Student: A histidine juts from a loop of our target, a bacterial muconolactone isomerase domain-containing protein. How does the 63-residue minibinder meet it?

Target: MKFLVLFRMELALLSGEMATAVARMPRYAGPLEEKGKVLARYHLVGQHGGAWIYDVGSNEELERLLAMSPVYNFARYEIHPLADMPDPAAGLTEMPG

Starting binder: SEDELGDRLIPRLRAMTPAERRDSVLHFLLIYVDFFFANVPQTDESEAALIRLLRRLHAVAGE

Predicted structure:
């Protein structure tokens, strides 16, 4: 199951703790990319945040992975479930007559 | 090094208004961490150096 996860860091929460949390992001993200749990990571242009594509087995797995993020308490999250685009040829061959 | 980078950045941050510093520091944290991830081996030592840099920049933003 794929999810587009948008997160935006709260500038009002900028602190030594936030700086440390951001510095810990590579060691959070690296294993997830290696395992295929994070497929892609992008910055949000003009914003203090990112857009990550998660590929997980359940909503519960996504929740755990987001809660494990070092920046979880410093950001606001927006979750968009994604669907694969179907093969249009397969849909045509299965259509009732 | 992260220490040398901090020495270069701090005078530029101090030349800004307090509001500009906070925004610039948050922007830098997010951009530099991705550069660091792509270019530096992830070890306890490299993470500690990154933490030291980013906390140092945050401290200047709060002056």
């Amino acid at each position: 199951m794929k999810f587009l996860v948008l997160f935006r860091m709260e500038l009002a929460l900028l602190s030594g703790e936030m700086a440390t949390a951001v510095a810990r992001m590579p060691r959070y993200a690296g294993p997830l990319e290696e395992k295929g749990k994070v497929l892609a990571r992008y910055h949000l242009v003009g914003q203090h945040g990112g857009a990550w594509i998660y590929d997980v087995g359940s909503n519960e797995e996504l929740e755990r992975l987001l809660a494990m993020s070092p920046v979880y308490n410093f950001a606001r999250y927006e979750i968009h479930p994604l669907a694969d685009m179907p093969d249009p040829a397969a849909g045509l061959t299965e259509m009732p007559g | 090094s992260e220490d040398e980078l901090g020495d270069r950045l701090i005078p530029r941050l101090r030349a800004m208004t307090p509001a500009e510093r906070r925004d610039s520091v948050l922007h830098f944290l997010l951009i530099y961490v991705d550069f660091f991830f792509a270019n530096v081996p992830q070890t306890d030592e490299s993470e500690a150096a990154l933490i030291r840099l980013l906390r140092r920049l945050h401290a200047v933003a709060g002056e």

Tutor: Every structure and outcome here is predicted, with no measurements involved. Binder helix 2 sets Asp23, Leu26 and Leu30 against that histidine, target His48, while helix 3 follows the target helix from Gly16 to Arg27. Edits always go into the current lead, which is the starting binder until a design outranks it.

Student: Is leucine 26 to isoleucine, with phenylalanine 36 to leucine and phenylalanine 37 to tyrosine, a gain or a loss?

Tutor: A large predicted loss. Ile26 reaches target Leu14 but gives up Met9 and Leu11. Further along helix 2, Tyr37 leaves the target patch around Pro26, and Asp34 loses its hydrogen bond to target His43.

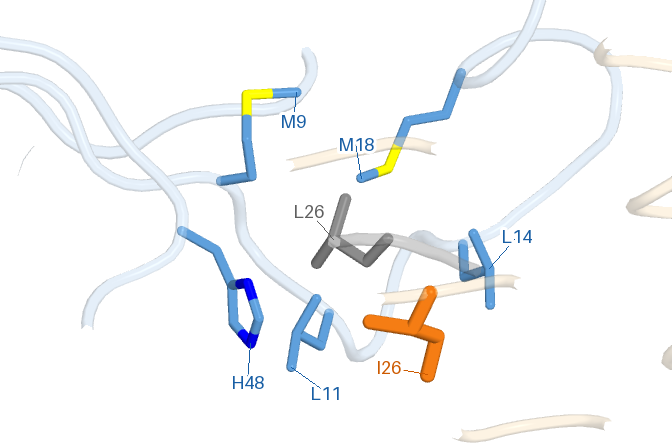
Leucine 26 to isoleucine near target Met9, Leu11 and His48, with the old side chain gray, the new orange and target residues blue. The close-ups each come from a single predicted structure, whose polar contacts are dashed; the text follows the consensus of the predictions, so the two can differ.

Student: Would histidine 27 to threonine, phenylalanine 37 to tyrosine and histidine 58 to tyrosine make a stronger or weaker candidate?

Tutor: Much weaker, the prediction suggests. His58 in the lead hydrogen-bonds to the backbone of target Gly16, and Phe37 covers target Pro26. Tyrosines may fit poorly there, but no reliable complex emerges to show it.

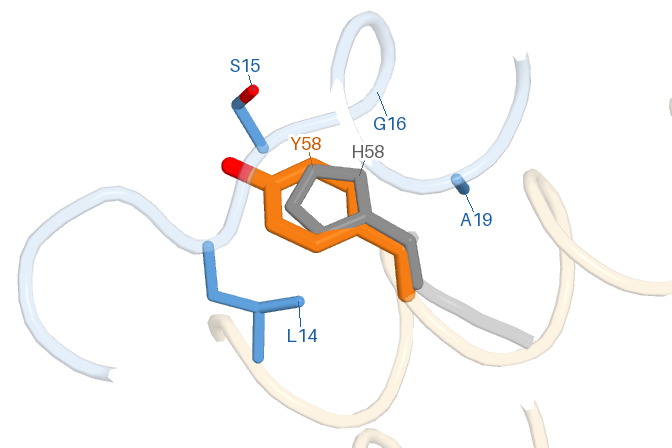
Histidine 58 to tyrosine beside target Leu14, Ser15 and Gly16.

Student: Should arginine 22 to valine, with leucine 26 to valine and leucine 29 to isoleucine, be avoided?

Tutor: Yes, predicted binding drops sharply, and the placement is uncertain. Valine cannot replace Arg22's hydrogen bond to the backbone of target Leu11. All three replacements also branch near the backbone, which may destabilize helix 2.

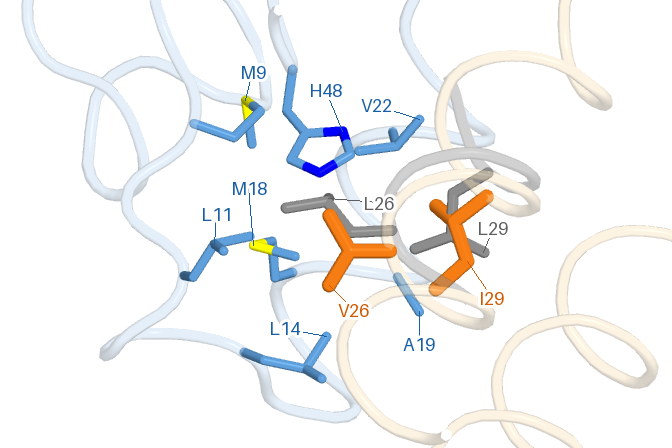
Leucine 26 to valine and leucine 29 to isoleucine near target Met9, Leu11 and Ala19.

Student: Do we gain or lose from arginine 22 to lysine, phenylalanine 37 to leucine and arginine 55 to phenylalanine?

Tutor: Seemingly neither; a predicted wash, so the lead stays. Hydrogen bonds to target Leu11, Gly16 and Thr20 disappear. However, Leu37 still meets target Pro26, now joined by binder Phe36 and Leu50, so nonpolar packing may compensate.

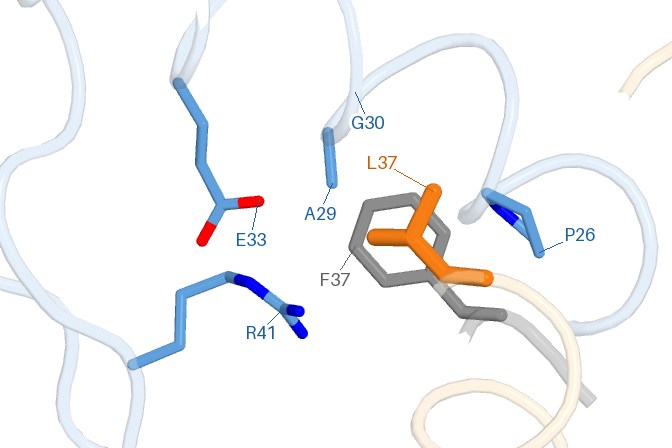
Phenylalanine 37 to leucine near target Pro26 and Gly30.

Student: Is the design stronger or weaker with histidine 27 to serine, glutamine 42 to methionine and leucine 54 to methionine?

Tutor: Stronger, by prediction, and it becomes the current lead. Ser27 hydrogen-bonds to target His48, which histidine only grazes. Met42, in the loop, adds target Arg27 to its Pro26 contact. Met54 covers target Ala19, Val22 and Ala23 as leucine does. Any of the three could contribute.

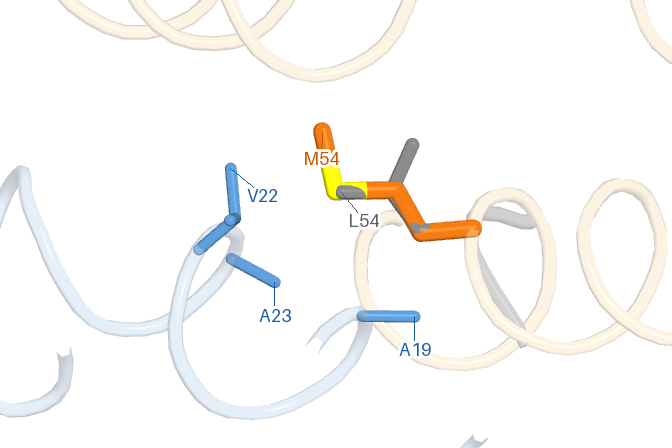
Leucine 54 to methionine against target Ala19, Val22 and Ala23.

Student: Should I avoid aspartate 23 to alanine with aspartate 34 to glycine and isoleucine 51 to arginine?

Tutor: Yes, expected binding falls steeply, with no dependable arrangement. The edits remove Asp23's hydrogen bond to target His48 and Asp34's salt bridge to target Arg41. They also put a charge where Ile51 rests on target Thr20 and Ala23.

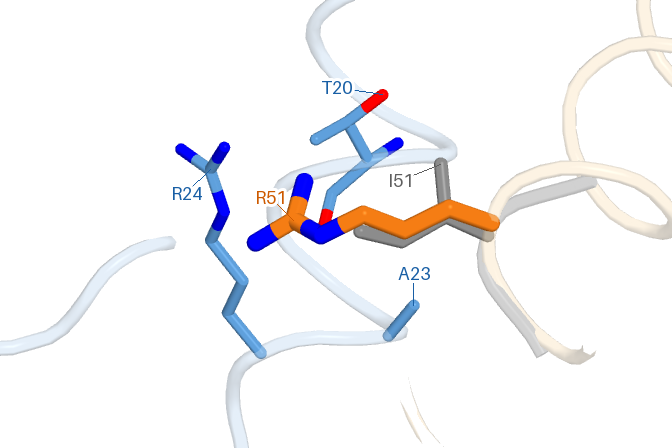
Isoleucine 51 to arginine, overlaid on the earlier pose, near target Thr20, Ala23 and Arg24.

Student: Gain or loss for leucine 30 to glutamate, leucine 50 to alanine and methionine 54 to phenylalanine?

Tutor: A heavy computed loss. Glu30 hydrogen-bonds to target His43, His48 and the Gly49 backbone, but abandons Val22. Burying its charge may cost more than those bonds repay. Ala50 hardly reaches target Ala23, while Phe54 keeps methionine's partners.

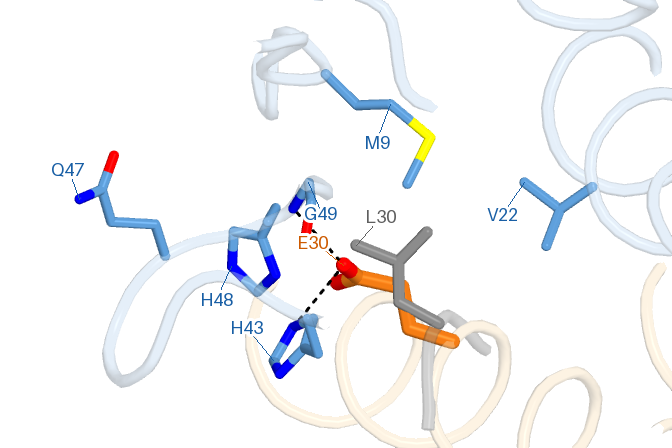
Leucine 30 to glutamate among target Val22, His43, His48 and Gly49.

Student: Would serine 27 to leucine, leucine 30 to methionine and valine 33 to isoleucine strengthen or weaken the candidate?

Tutor: Weaken it greatly, as modelled. Leucine cannot make serine's hydrogen bond to target His48, and longer side chains at 30 and 33 might crowd target Val22. The geometry is too uncertain to confirm that.

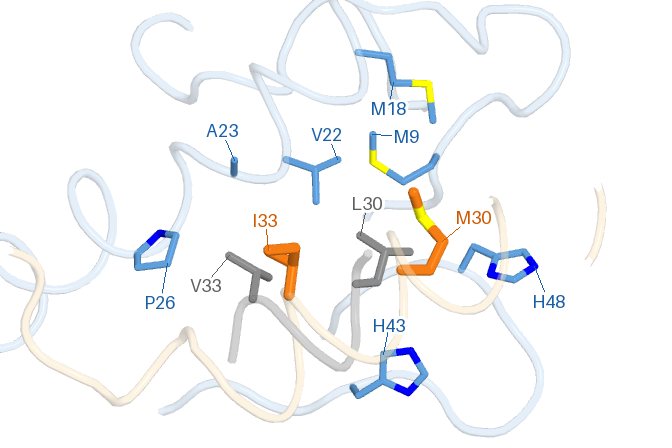
Leucine 30 to methionine and valine 33 to isoleucine near target Met9, Val22 and Pro26.

Student: Is leucine 26 to isoleucine, with glutamate 47 to methionine and isoleucine 51 to tyrosine, one to avoid?

Tutor: Yes, predicted binding is far poorer, without a trustworthy pose. Methionine cannot keep Glu47's salt bridge to target Arg27, and isoleucine may again miss the target's Met9, which Leu26 reaches.

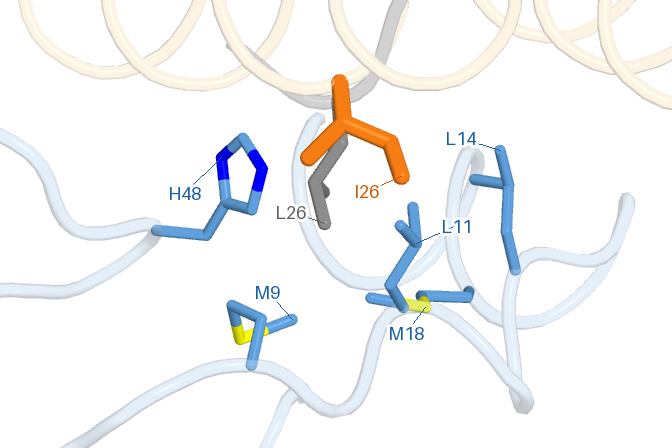
Leucine 26 to isoleucine, overlaid on the earlier pose, near target Met9, Leu11 and Met18.

Student: Are valine 25 to isoleucine, serine 27 to lysine and arginine 55 to lysine a gain or a loss?

Tutor: A large loss, by prediction, leaving the docking unclear. Arg55 hydrogen-bonds to target Thr20 and the Gly16 backbone, and lysine keeps its charge without its forked tip. Lys27 may also be too long beside target His48.

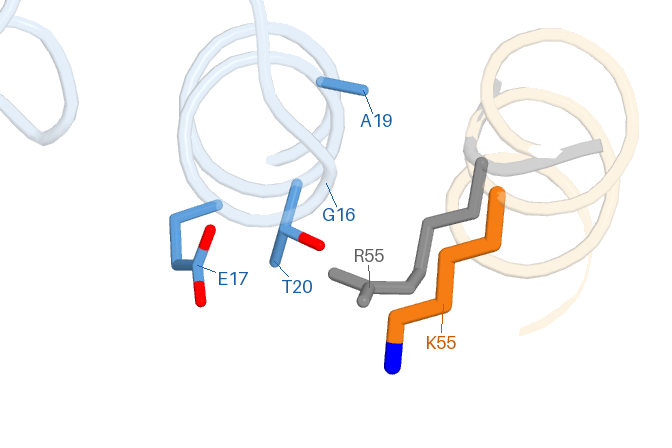
Arginine 55 to lysine near target Gly16 and Thr20.

Student: Stronger or weaker with leucine 29 to tyrosine, glutamate 47 to alanine and arginine 55 to leucine?

Tutor: Far weaker, it seems from the prediction, and no convincing complex forms. Helix 3 sheds the groups that bond to target Gly16, Thr20 and Arg27 from these positions, while tyrosine may be too bulky where Leu29 meets target Ala19.

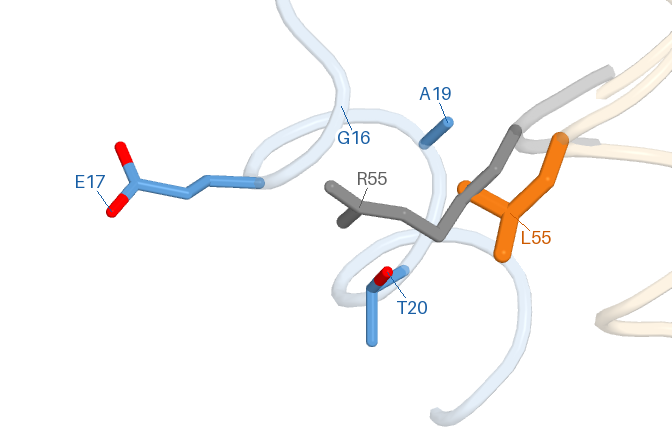
Arginine 55 to leucine near target Gly16, Ala19 and Thr20.

Student: Should leucine 26 to methionine, with phenylalanine 37 to arginine and leucine 50 to methionine, be avoided?

Tutor: Yes, modelled binding plunges. Both methionines retain the leucines' partners, but Arg37 sits close to target Arg41, suggesting repulsion between like charges. Binder Ser27 also loses its hydrogen bond to target His48.

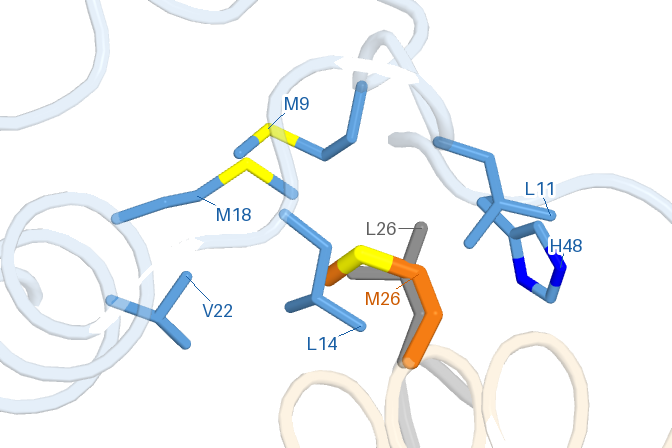
Leucine 26 to methionine among target Met9, Leu11, Leu14 and Met18.

Student: Does binding gain or lose from aspartate 23 to glutamate, isoleucine 31 to leucine and methionine 54 to arginine?

Tutor: It is predicted to lose heavily. Met54 lies on target Ala19, Val22 and Ala23, a nonpolar patch that probably suits arginine badly. Glu23 might also overshoot target His48, though the new contacts are unresolved.

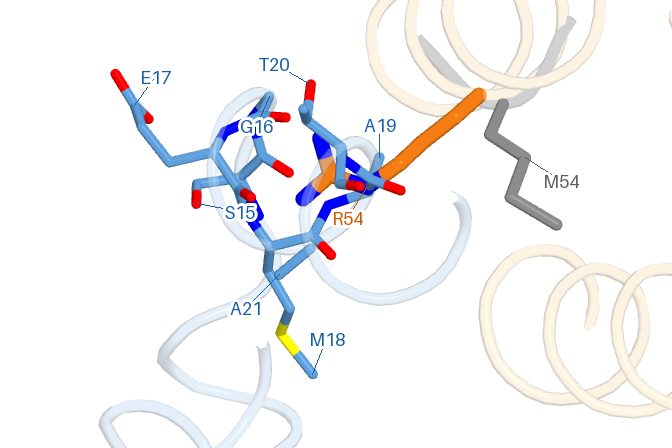
Methionine 54 to arginine, overlaid on the earlier pose, near target Gly16, Ala19 and Thr20.

Student: Would leucine 30 to arginine, valine 33 to serine and aspartate 44 to glutamate give a stronger or weaker candidate?

Tutor: A much weaker one, as computed, with no settled placement. Leu30 and Val33 share target Val22, and polar replacements plausibly spoil that packing. Glu44 at least keeps the charge that pairs with target Arg27.

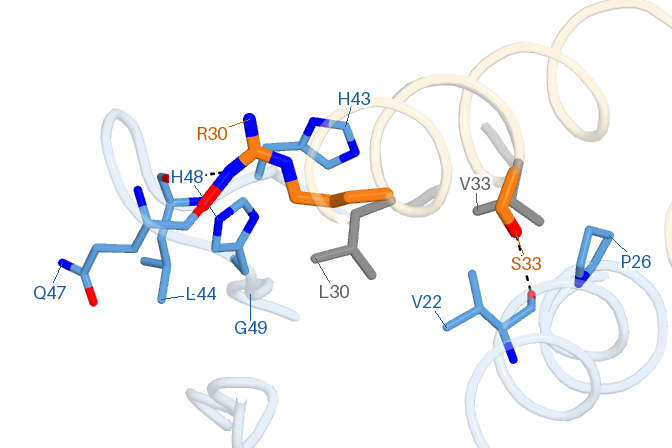
Leucine 30 to arginine and valine 33 to serine near target Val22, Pro26 and His48.

Student: Should I steer clear of valine 25 to phenylalanine with leucine 26 to isoleucine and valine 33 to glutamine?

Tutor: Yes, expected binding drops a long way. Ile26 loses target Met9, Met18 and His48, while Gln33 leaves target Pro26 and only brushes Val22. Binder Arg22 and Asp23 lose their hydrogen bonds too, suggesting that this end of helix 2 shifts.

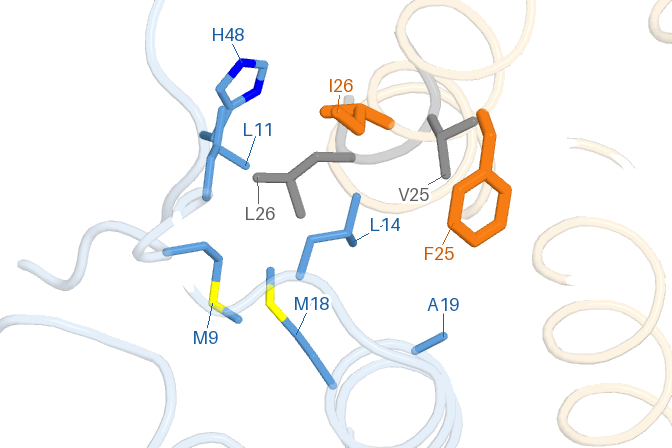
Leucine 26 to isoleucine and valine 25 to phenylalanine near target Leu11, Leu14 and Ala19.

Student: Is serine 27 to histidine, with valine 33 to alanine and leucine 53 to methionine, a gain or a loss?

Tutor: A large predicted loss. Ala33 scarcely reaches target Val22 and Pro26, both covered by valine, and may leave a gap. His27 gives up the hydrogen bond to target His48. Position 53 makes no lasting target contact either way.

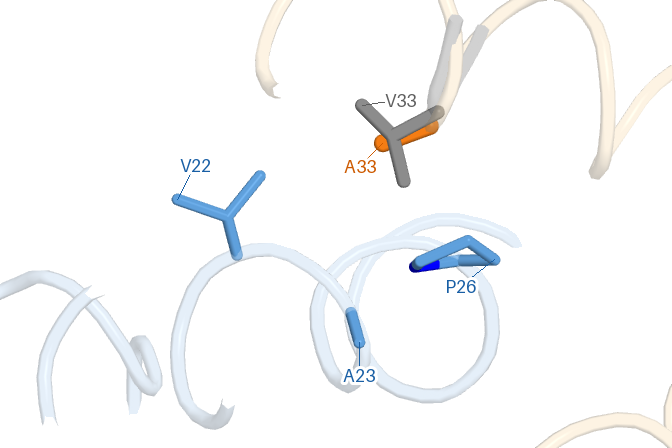
Valine 33 to alanine beside target Val22, Ala23 and Pro26.

Student: Stronger or weaker with serine 27 to histidine, methionine 42 to glutamine and histidine 58 to alanine?

Tutor: Stronger, the prediction indicates, making this the current lead. Positions 27 and 42 regain their starting residues, so Ser27's hydrogen bond appears dispensable. Ala58 keeps target Ser15 but releases Gly16, while binder Val25, Ile31 and Val33 pick up target Leu14, His43 and Ala23, respectively. The smaller residue may let the helices settle differently.

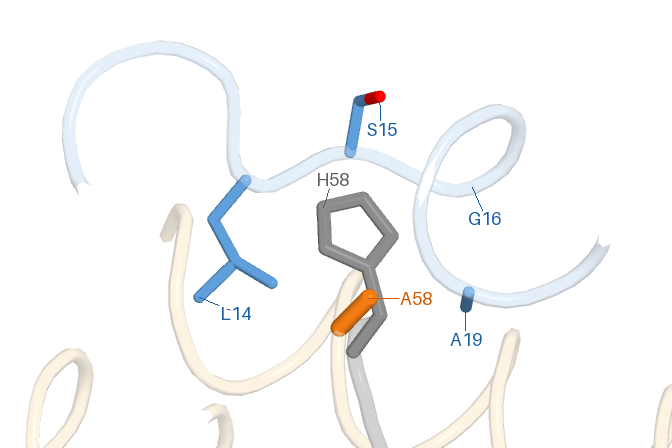
Histidine 58 to alanine beside target Ser15 and Gly16.

Student: Should arginine 22 to tryptophan, with phenylalanine 37 to leucine and methionine 54 to leucine, be avoided?

Tutor: Yes, predicted binding drops. Trp22 keeps target Leu14, and Leu37 and Leu54 even broaden their contacts, although binder Leu30 loses target Val22. The contacts do not clearly explain the decline.

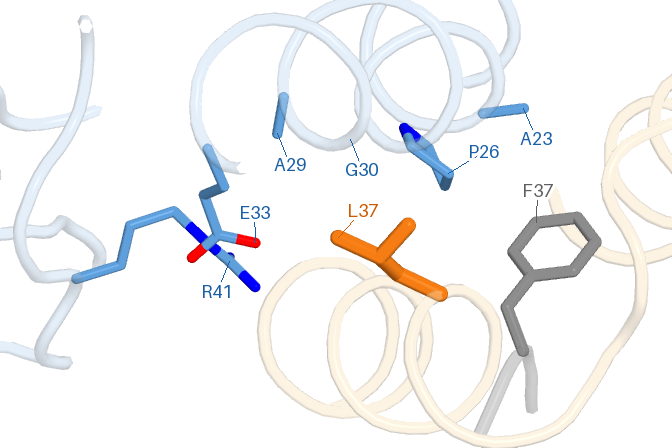
Phenylalanine 37 to leucine near target Pro26, Gly30 and Arg41.

Student: Which design ranks best overall?

Tutor: The one that differs from the start by leucine 54 to methionine and histidine 58 to alanine. It is predicted to bind far better, with a confidently modelled interface.

Final binder: SEDELGDRLIPRLRAMTPAERRDSVLHFLLIYVDFFFANVPQTDESEAALIRLMRRLAAVAGE

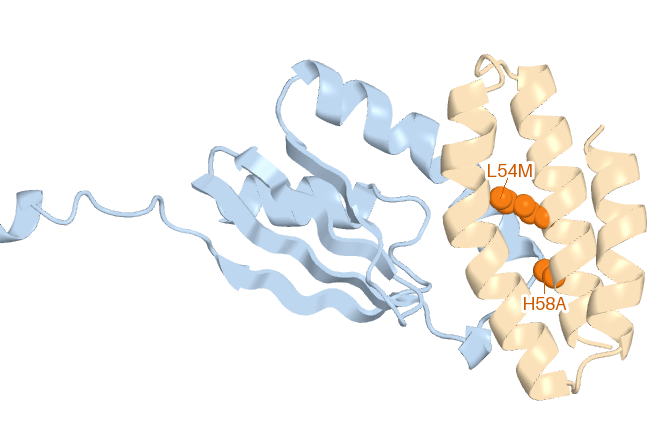
The final complex, with the target pale blue, the binder pale orange and its changed side chains, Met54 and Ala58, as orange spheres.

Student: What does this target want from a binder?

Tutor: The predictions favor a nonpolar face on helix 2: Leu26 and Leu30 against target Met9 and His48, Val33 on target Val22, and Phe37 on target Pro26. On helix 3, they favor Met54 by target Ala23 together with a small Ala58. Around this core, the best design keeps Asp23 for target His48, Asp34 for target Arg41, Asp44 and Glu47 for target Arg27, and Arg55 for target Gly16 and Thr20.

They disfavor designs with isoleucine or valine at 26, a charge at 30 or 54, a tiny or polar residue at 33, or tyrosine or arginine at 37. Because the edits come in groups, each single-position preference remains an inference.